# Nanobody variants against peptidoglycan-associated lipoprotein

The target is peptidoglycan-associated lipoprotein from Pseudomonadota, which helps tether the outer membrane to the cell wall.

Target sequence: MNLKQLALATAVATLLAACASTKPAETPAAPVTQAPTTQAPVTSGSEQNQVAMDPLNDPNSPLAKRSVYFAFDSSAVDGEGKTTVANHADYLKGHDKKVIIQGNTDARGSREYNLALGQRRAESVKHAMEVLGVKESQLEAVSFGKEKPKATGHSDADYAENRRADIVYQGQ

Starting nanobody: QLQLVESGGGLVQAGGSLRLSCTASGSANSMGWFRQGPGKEREFVAVILIKTGVTYYVDSVKGRFTISRDNAKNTLYLQMNSLKSEDTAVYYCAAFRVLGGFKLYWGKGTRVTVSS

A model of the two together, with the target as the first chain:
Amino acid sequence: MNLKQLALATAVATLLAACASTKPAETPAAPVTQAPTTQAPVTSGSEQNQVAMDPLNDPNSPLAKRSVYFAFDSSAVDGEGKTTVANHADYLKGHDKKVIIQGNTDARGSREYNLALGQRRAESVKHAMEVLGVKESQLEAVSFGKEKPKATGHSDADYAENRRADIVYQGQ
Amino acid sequence: QLQLVESGGGLVQAGGSLRLSCTASGSANSMGWFRQGPGKEREFVAVILIKTGVTYYVDSVKGRFTISRDNAKNTLYLQMNSLKSEDTAVYYCAAFRVLGGFKLYWGKGTRVTVSS
């Protein structure tokens, strides 16, 4: 596929920065567990290294969902994707963290077409977070197109797994 | 219009090194290298994100290739070490610009031939 066809496919654009009402997510500046002083049966030398779990590392947290999935040939953030974006946006507004949003496609179509589609997917997620108040300095988008598949088979389920944008925290 | 001009290609023996350069006429959100080997589709090699400096590589070049950028000169580099015959390709500089929509720009390419 040539770049002109890729550019025409870009007219598939975009429609979506659904403005979501955002409530503050839990802000996880995980408190440093203070050592008990004179009271604890767990005195001093034995306390150990219990640390409150950062929500980013808690598999039961809404932040454990790190991917926004897309319909075939779509870059629209809808359905569960809006919820995922909102949860991460609330967290990012309360923390000095940065994410890279990685856009991906299934294997159908040319490499150049899929690079453009993956970029639009990543930008759609980035834009949705910005609308919710995340600073642009916390966000960066990249596309892998079909180059880094999550699932390598050719079933419809494999294709659906690859139609995604991943939210990847830096320094995590 | 963003223009990209590559240089540094050539003939090199397996195990050798080359450094590719790409000078851009303006800014971009990310810049990268792609390559097209004989009879193959153009494939991703490496990308650098301009804002953070974060880099990504295709697995076949990790540990051998290093992408970098001189922001003052608007110049992208690809240091290629431990070259293999499979690295023989035309290498294209690419830039992604988000300015009123996504735009992908390509250079004309520079040929790298790795001989045994």

Residues are numbered sequentially along each chain, not by an antibody scheme. The target site combines a helical face from Arg111 to Glu123 with strand residues Ile100, Gln102, Leu139, Glu140 and Val142. Glu136 and the loop residues Phe144, Glu147, Lys148 and Gln170 also line it.

All structures and binding outcomes here are computed predictions, with no laboratory measurement behind them. Each mutant is made from and compared with the baseline, the best design so far.

## 1. Positions 49 and 102

The first mutant has valine in place of both Leu49 and Phe102. The leucine rests on the target's Ile100, Glu140 and Val142, and the phenylalanine on its Gln119.

Predicted binding is far weaker, and the starting design stays. The mutant has no reliable placement on the target. Valine may be too short at either position, but the effects cannot be separated.

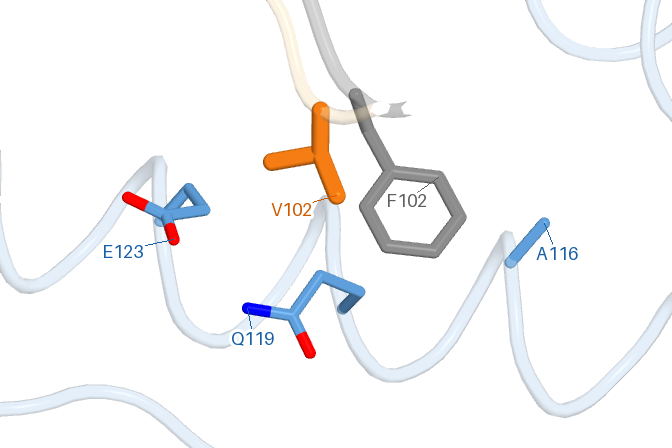
Valine (orange) in place of Phe102 (gray), overlaid on the earlier pose, with target Ala116, Gln119 and Glu123 (blue). These views use one predicted model apiece and draw its polar contacts as dashes; the text follows the consensus of the predictions, so the two can differ.

## 2. Position 52

Serine goes in place of Thr52, which lies against target Glu140 and hydrogen-bonds to it through backbone and side chain.

The swap is predicted to improve binding greatly and enters the baseline. Serine keeps the hydrogen bonds without the packing, suggesting that the hydroxyl is useful while threonine's methyl group crowds this spot.

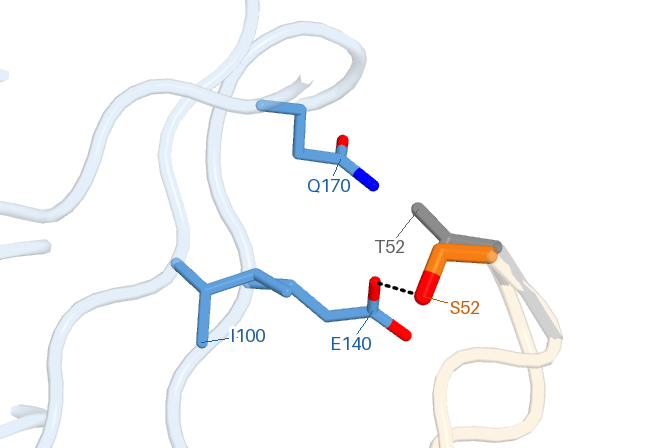
Serine in place of Thr52, with target Ile100, Glu140 and Gln170.

## 3. Positions 52 and 98

Histidine in place of Ser52, the partner of target Glu140, comes with asparagine in place of Val98, which grazes target Glu123.

This is a far poorer predicted binder, and neither swap is kept. No dependable pose emerges. The bulky ring may not fit beside Glu140, though the asparagine could contribute.

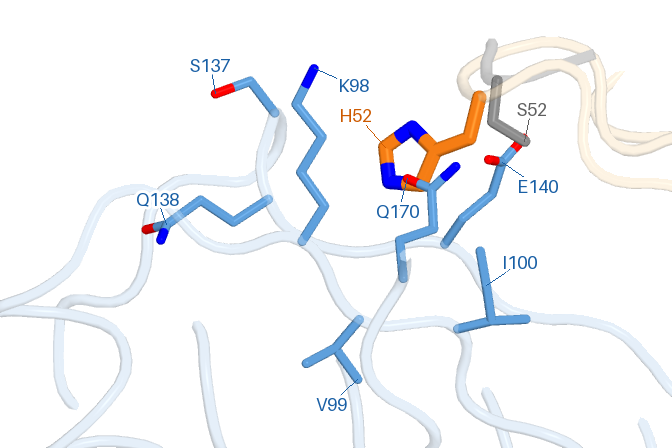
Histidine in place of Ser52, with target residues including Ile100, Glu140 and Gln170.

## 4. Position 51

Valine goes in place of Lys51, which hydrogen-bonds to the target backbone at Glu136 and Leu139 and also contacts Glu140.

Predicted binding is weaker, so lysine stays. Valine preserves the packing and backbone hydrogen bond with Glu140 but loses the other bonds, which probably need lysine's reach and amino group.

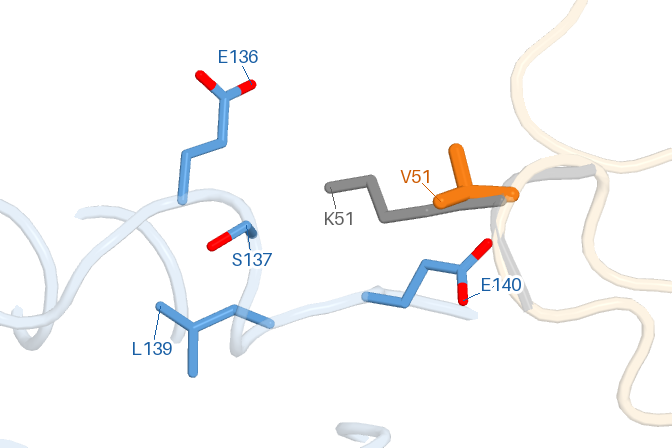
Valine in place of Lys51, with target Glu136, Ser137, Leu139 and Glu140.

## 5. Position 52

Histidine in place of Ser52 now appears alone, replacing the hydroxyl that bonds to target Glu140.

It is predicted to impair binding severely and is dropped. Again the pose is uncertain. Histidine alone is enough to explain mutant 3, and the preference for serine over both threonine and histidine suggests limited room.

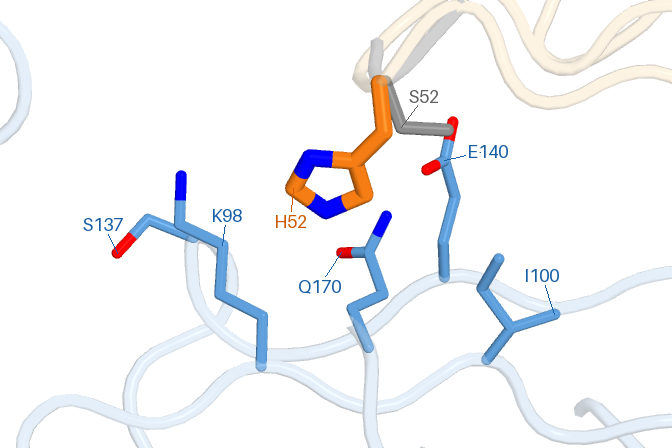
Histidine in place of Ser52, overlaid on the earlier pose near target Ile100, Glu140 and Gln170.

## 6. Positions 50 and 96

This mutant has methionine in place of Ile50, which skims target Glu140, and leucine in place of Phe96, which leans on target Gln119.

It is a better predicted binder, and both swaps carry forward. Met50 remains peripheral, while Leu96 meets both Leu115 and Gln119 on the target helix. The binder's Phe34 and Val98 gain packing against target Arg111 and Gln119, respectively. Leucine may seat the helix better than a rigid ring, although its effect is not isolated.

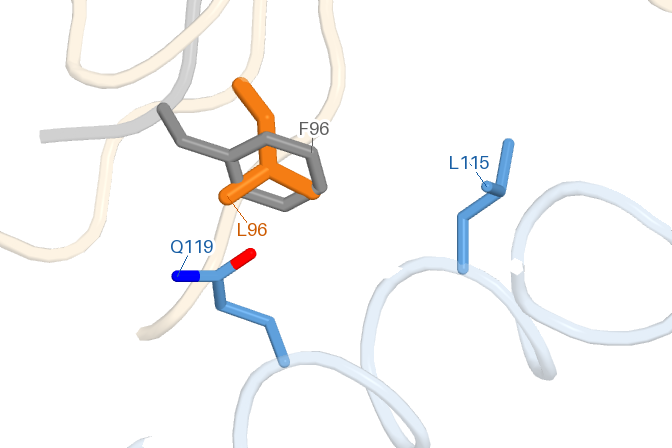
Leucine in place of Phe96, with target Leu115 and Gln119.

## 7. Position 50

Serine goes in place of Met50, which has only marginal contact with target Glu140.

Predicted binding is about the same, and methionine stays. Serine is equally marginal, and a new hydrogen bond from binder Trp106 to target Glu112 brings no evident benefit. Side chain 50 seems to matter little.

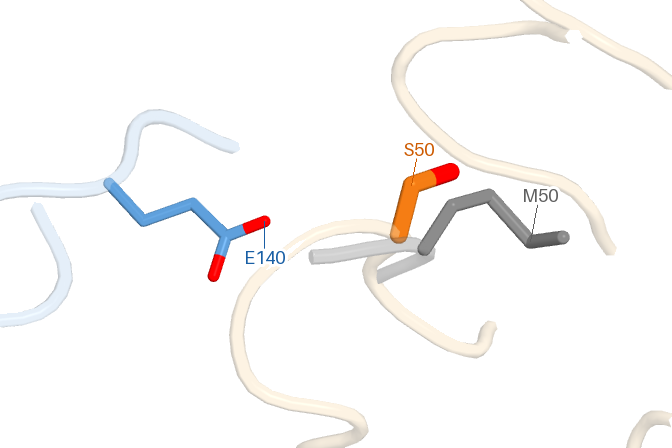
Serine in place of Met50, with target Glu140.

## 8. Positions 29 and 96

Aspartate in place of Asn29, at the fringe of target Glu140, accompanies isoleucine in place of Leu96, which contacts target Leu115 and Gln119.

The pair is predicted to impair binding and is set aside. Asp29 stays at the fringe, Ile96 only brushes Gln119, and the pose shifts. Binder Phe34 loses target Arg111 and Glu147, and binder Phe102 loses Arg120. Either the altered branching or a negative charge near Glu140 could be responsible.

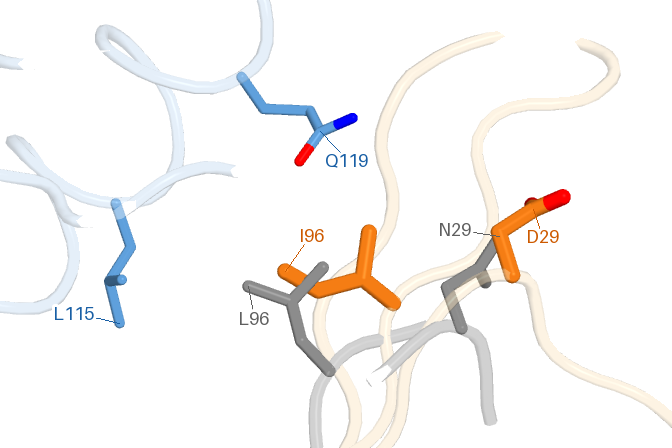
Isoleucine in place of Leu96 and aspartate in place of Asn29, with target Leu115 and Gln119.

## 9. Positions 52 and 56

Here aspartate stands in place of Ser52, which bonds to target Glu140, and proline in place of Tyr56, which hydrogen-bonds to target Gln102 and rests against Phe144.

Predicted binding is much weaker, so the baseline holds. There is no trustworthy pose to inspect. Aspartate could repel Glu140, while proline removes the aromatic ring and may distort the binder's backbone.

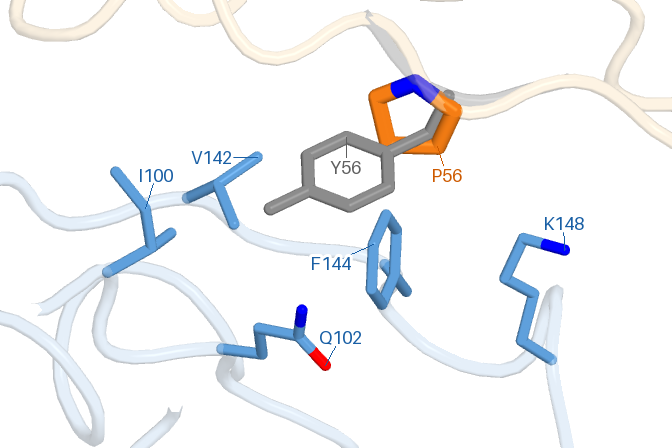
Proline in place of Tyr56, overlaid on the earlier pose near target Ile100, Gln102 and Phe144.

## 10. Positions 49 and 104

The swaps are aspartate in place of Leu49 and asparagine in place of Leu104. The first leucine covers target Ile100, Glu140 and Val142, and the second target Glu112 and Leu115.

The result is a much poorer predicted binder, with no settled pose, and it is discarded. Burying polar groups against hydrophobic patches is probably costly, especially an acid beside Glu140.

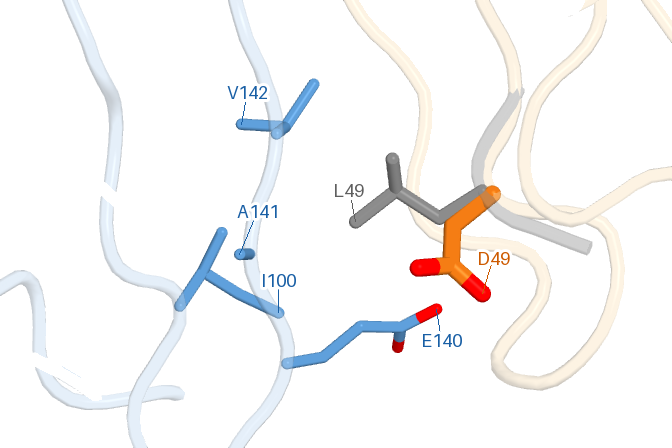
Aspartate in place of Leu49, overlaid on the earlier pose near target Ile100, Glu140 and Val142.

## 11. Positions 47 and 96

Leucine goes in place of Val47, which just reaches target Phe144, and tyrosine in place of Leu96, which sits against target Leu115 and Gln119.

Predicted binding is weaker, and neither is retained. Leu47 now packs against Phe144, but Tyr96 only grazes target Leu115, Gln119 and Ser143, and binder Phe102 loses target Glu123. As in mutant 6, a ring at 96 may suit the helix less well than leucine.

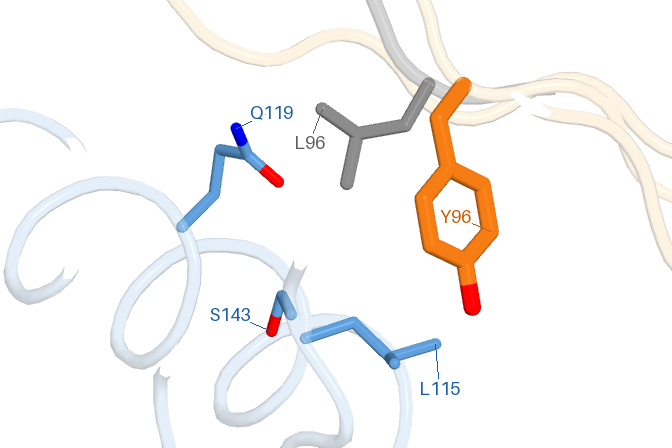
Tyrosine in place of Leu96, with target Leu115, Gln119 and Ser143.

## 12. Positions 50 and 104

Glycine in place of Met50, on the edge of target Glu140, is paired with valine in place of Leu104, which contacts target Glu112 and Leu115.

Together they are predicted to improve binding, and this becomes the baseline. Both positions keep the same contacts, which leaves the gain unexplained.

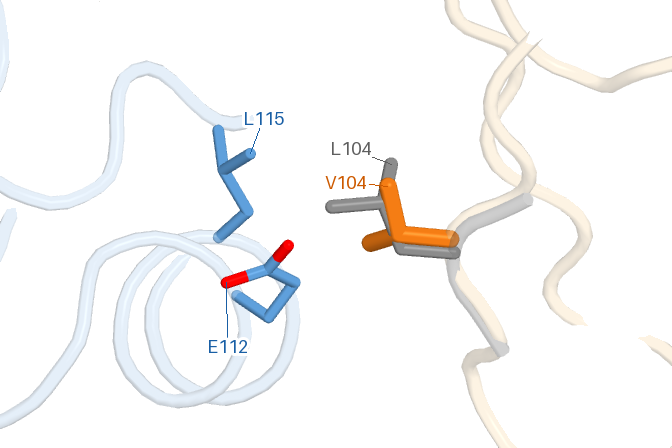
Valine in place of Leu104, with target Glu112 and Leu115.

## 13. Positions 54 and 98

This mutant carries serine in place of Val54, which touches target Ile100, and tyrosine in place of Val98, which lies against target Gln119 and Glu123.

It is a poorer predicted binder and is not kept. Ser54 trades its packing for a hydrogen bond to target Gln170, and Tyr98 finds no lasting partner. Binder Tyr57 loses its backbone bond to target Lys148, and binder Leu96 loses Leu115. Lost packing at either valine could explain the decline.

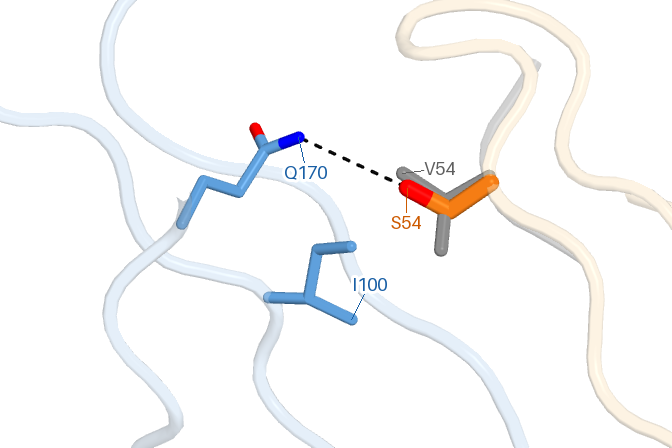
Serine in place of Val54, with target Ile100 and Gln170.

## 14. Positions 50 and 96

Leucine goes in place of Gly50, which skims target Glu140, and glycine in place of Leu96, the contact for target Leu115 and Gln119.

Predicted binding is far weaker, leaving the baseline unchanged. Leu50 stays peripheral, and Gly96 makes no stable contact. Binder Phe102 gains target Ala116 but loses Arg120 and Glu123. Given the tolerance at 50, the missing side chain at 96 is the likelier cause.

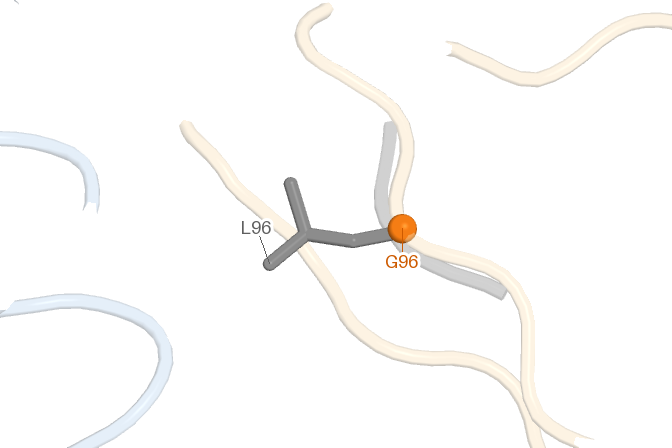
Glycine in place of Leu96, with the old binder overlaid on the new pose and no target residue near enough to draw.

## 15. Positions 96 and 102

Isoleucine in place of Leu96 comes with leucine in place of Phe102. On the target helix, the original leucine meets Leu115 and Gln119, and the ring spans Gln119, Arg120 and Glu123.

Predicted binding is essentially unchanged, and the baseline stays. Ile96 keeps only Gln119, Leu102 contacts target Ala116, Gln119 and Arg120, and binder Val104 also reaches Ala116. Either isoleucine is tolerable, pointing to Asp29 in mutant 8, or the new packing compensates for it.

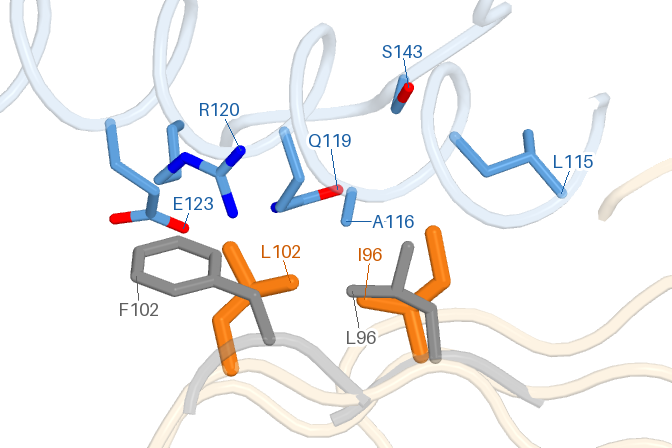
Leucine in place of Phe102 and isoleucine in place of Leu96, with target residues including Leu115, Ala116, Gln119 and Arg120.

## 16. Positions 49 and 51

Tyrosine goes in place of Leu49, which covers target Ile100, Glu140 and Val142, and tryptophan in place of Lys51. The lysine hydrogen-bonds to target Glu136, Leu139 and Glu140 and forms a salt bridge with Glu136.

These swaps are predicted to impair binding greatly and are dropped. In a shifted pose, Tyr49 meets target Val142, Phe144 and the Ser143 backbone, while Trp51 meets Lys98, Leu139 and Glu140. Binder Tyr56 gains target Lys148 but loses its Gln102 bond, and binder Phe34 and Tyr57 lose their links to Glu147 and Lys148. The large rings probably push the nanobody out of register.

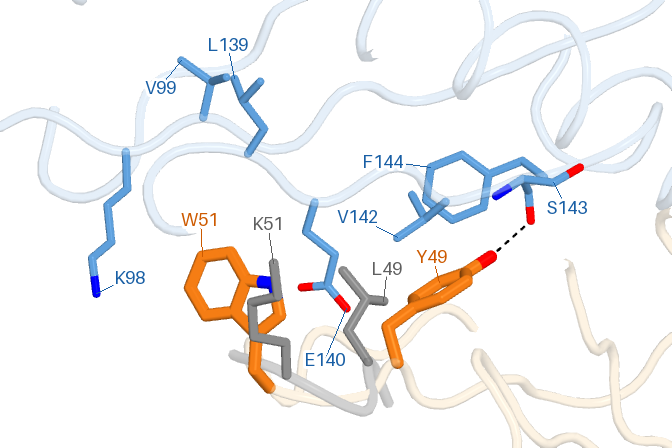
Tryptophan in place of Lys51 and tyrosine in place of Leu49, with target residues including Lys98, Glu140, Val142 and Phe144.

## 17. Positions 50 and 102

Asparagine in place of Gly50, which brushes target Glu140, joins threonine in place of Phe102, which spans target Gln119, Arg120 and Glu123.

The mutant is a comparable predicted binder and is not adopted. Asn50 remains marginal, Thr102 rests on target Ala116 and Gln119, and binder Leu96 loses target Leu115. A ring at 102 appears dispensable, making Val49 the likelier problem in mutant 1.

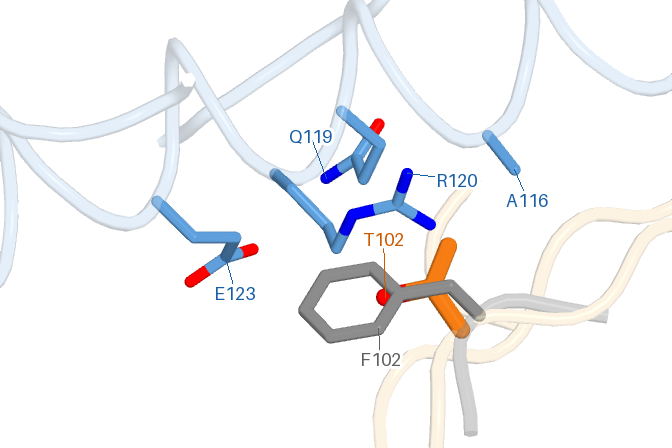
Threonine in place of Phe102, with target Ala116, Gln119, Arg120 and Glu123.

## The best design and what the target wants

Mutant 12 is the best overall and a far better predicted binder than the start, from which it differs by Gly50, Ser52, Leu96 and Val104.

Final sequence: QLQLVESGGGLVQAGGSLRLSCTASGSANSMGWFRQGPGKEREFVAVILGKSGVTYYVDSVKGRFTISRDNAKNTLYLQMNSLKSEDTAVYYCAALRVLGGFKVYWGKGTRVTVSS

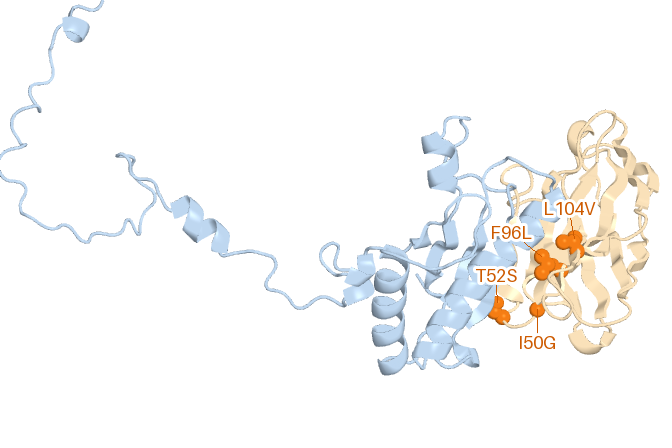
The final complex, with the target pale blue, the binder pale orange and side chains that differ from the start as orange spheres.

Against the target's strands, the predictions favor a small hydroxyl at binder position 52 for Glu140 and a lysine at 51 to reach Glu136 and Leu139. Single swaps support both. Paired swaps suggest keeping the binder's aliphatic Leu49 and Val54 over target Ile100, and its Tyr56 against Gln102 and Phe144.

Along the target helix, they favor moderately sized hydrophobic side chains on the binder: leucine at 96 and valine at 98 and 104, again on paired evidence. Position 50 is permissive, and 102 appears to accept leucine or threonine.

The predictions argue against histidine at 52 and valine at 51. With less certainty, they also disfavor acids facing target Glu140, large rings at binder positions 49, 51 and 96, and removing the side chain at 96.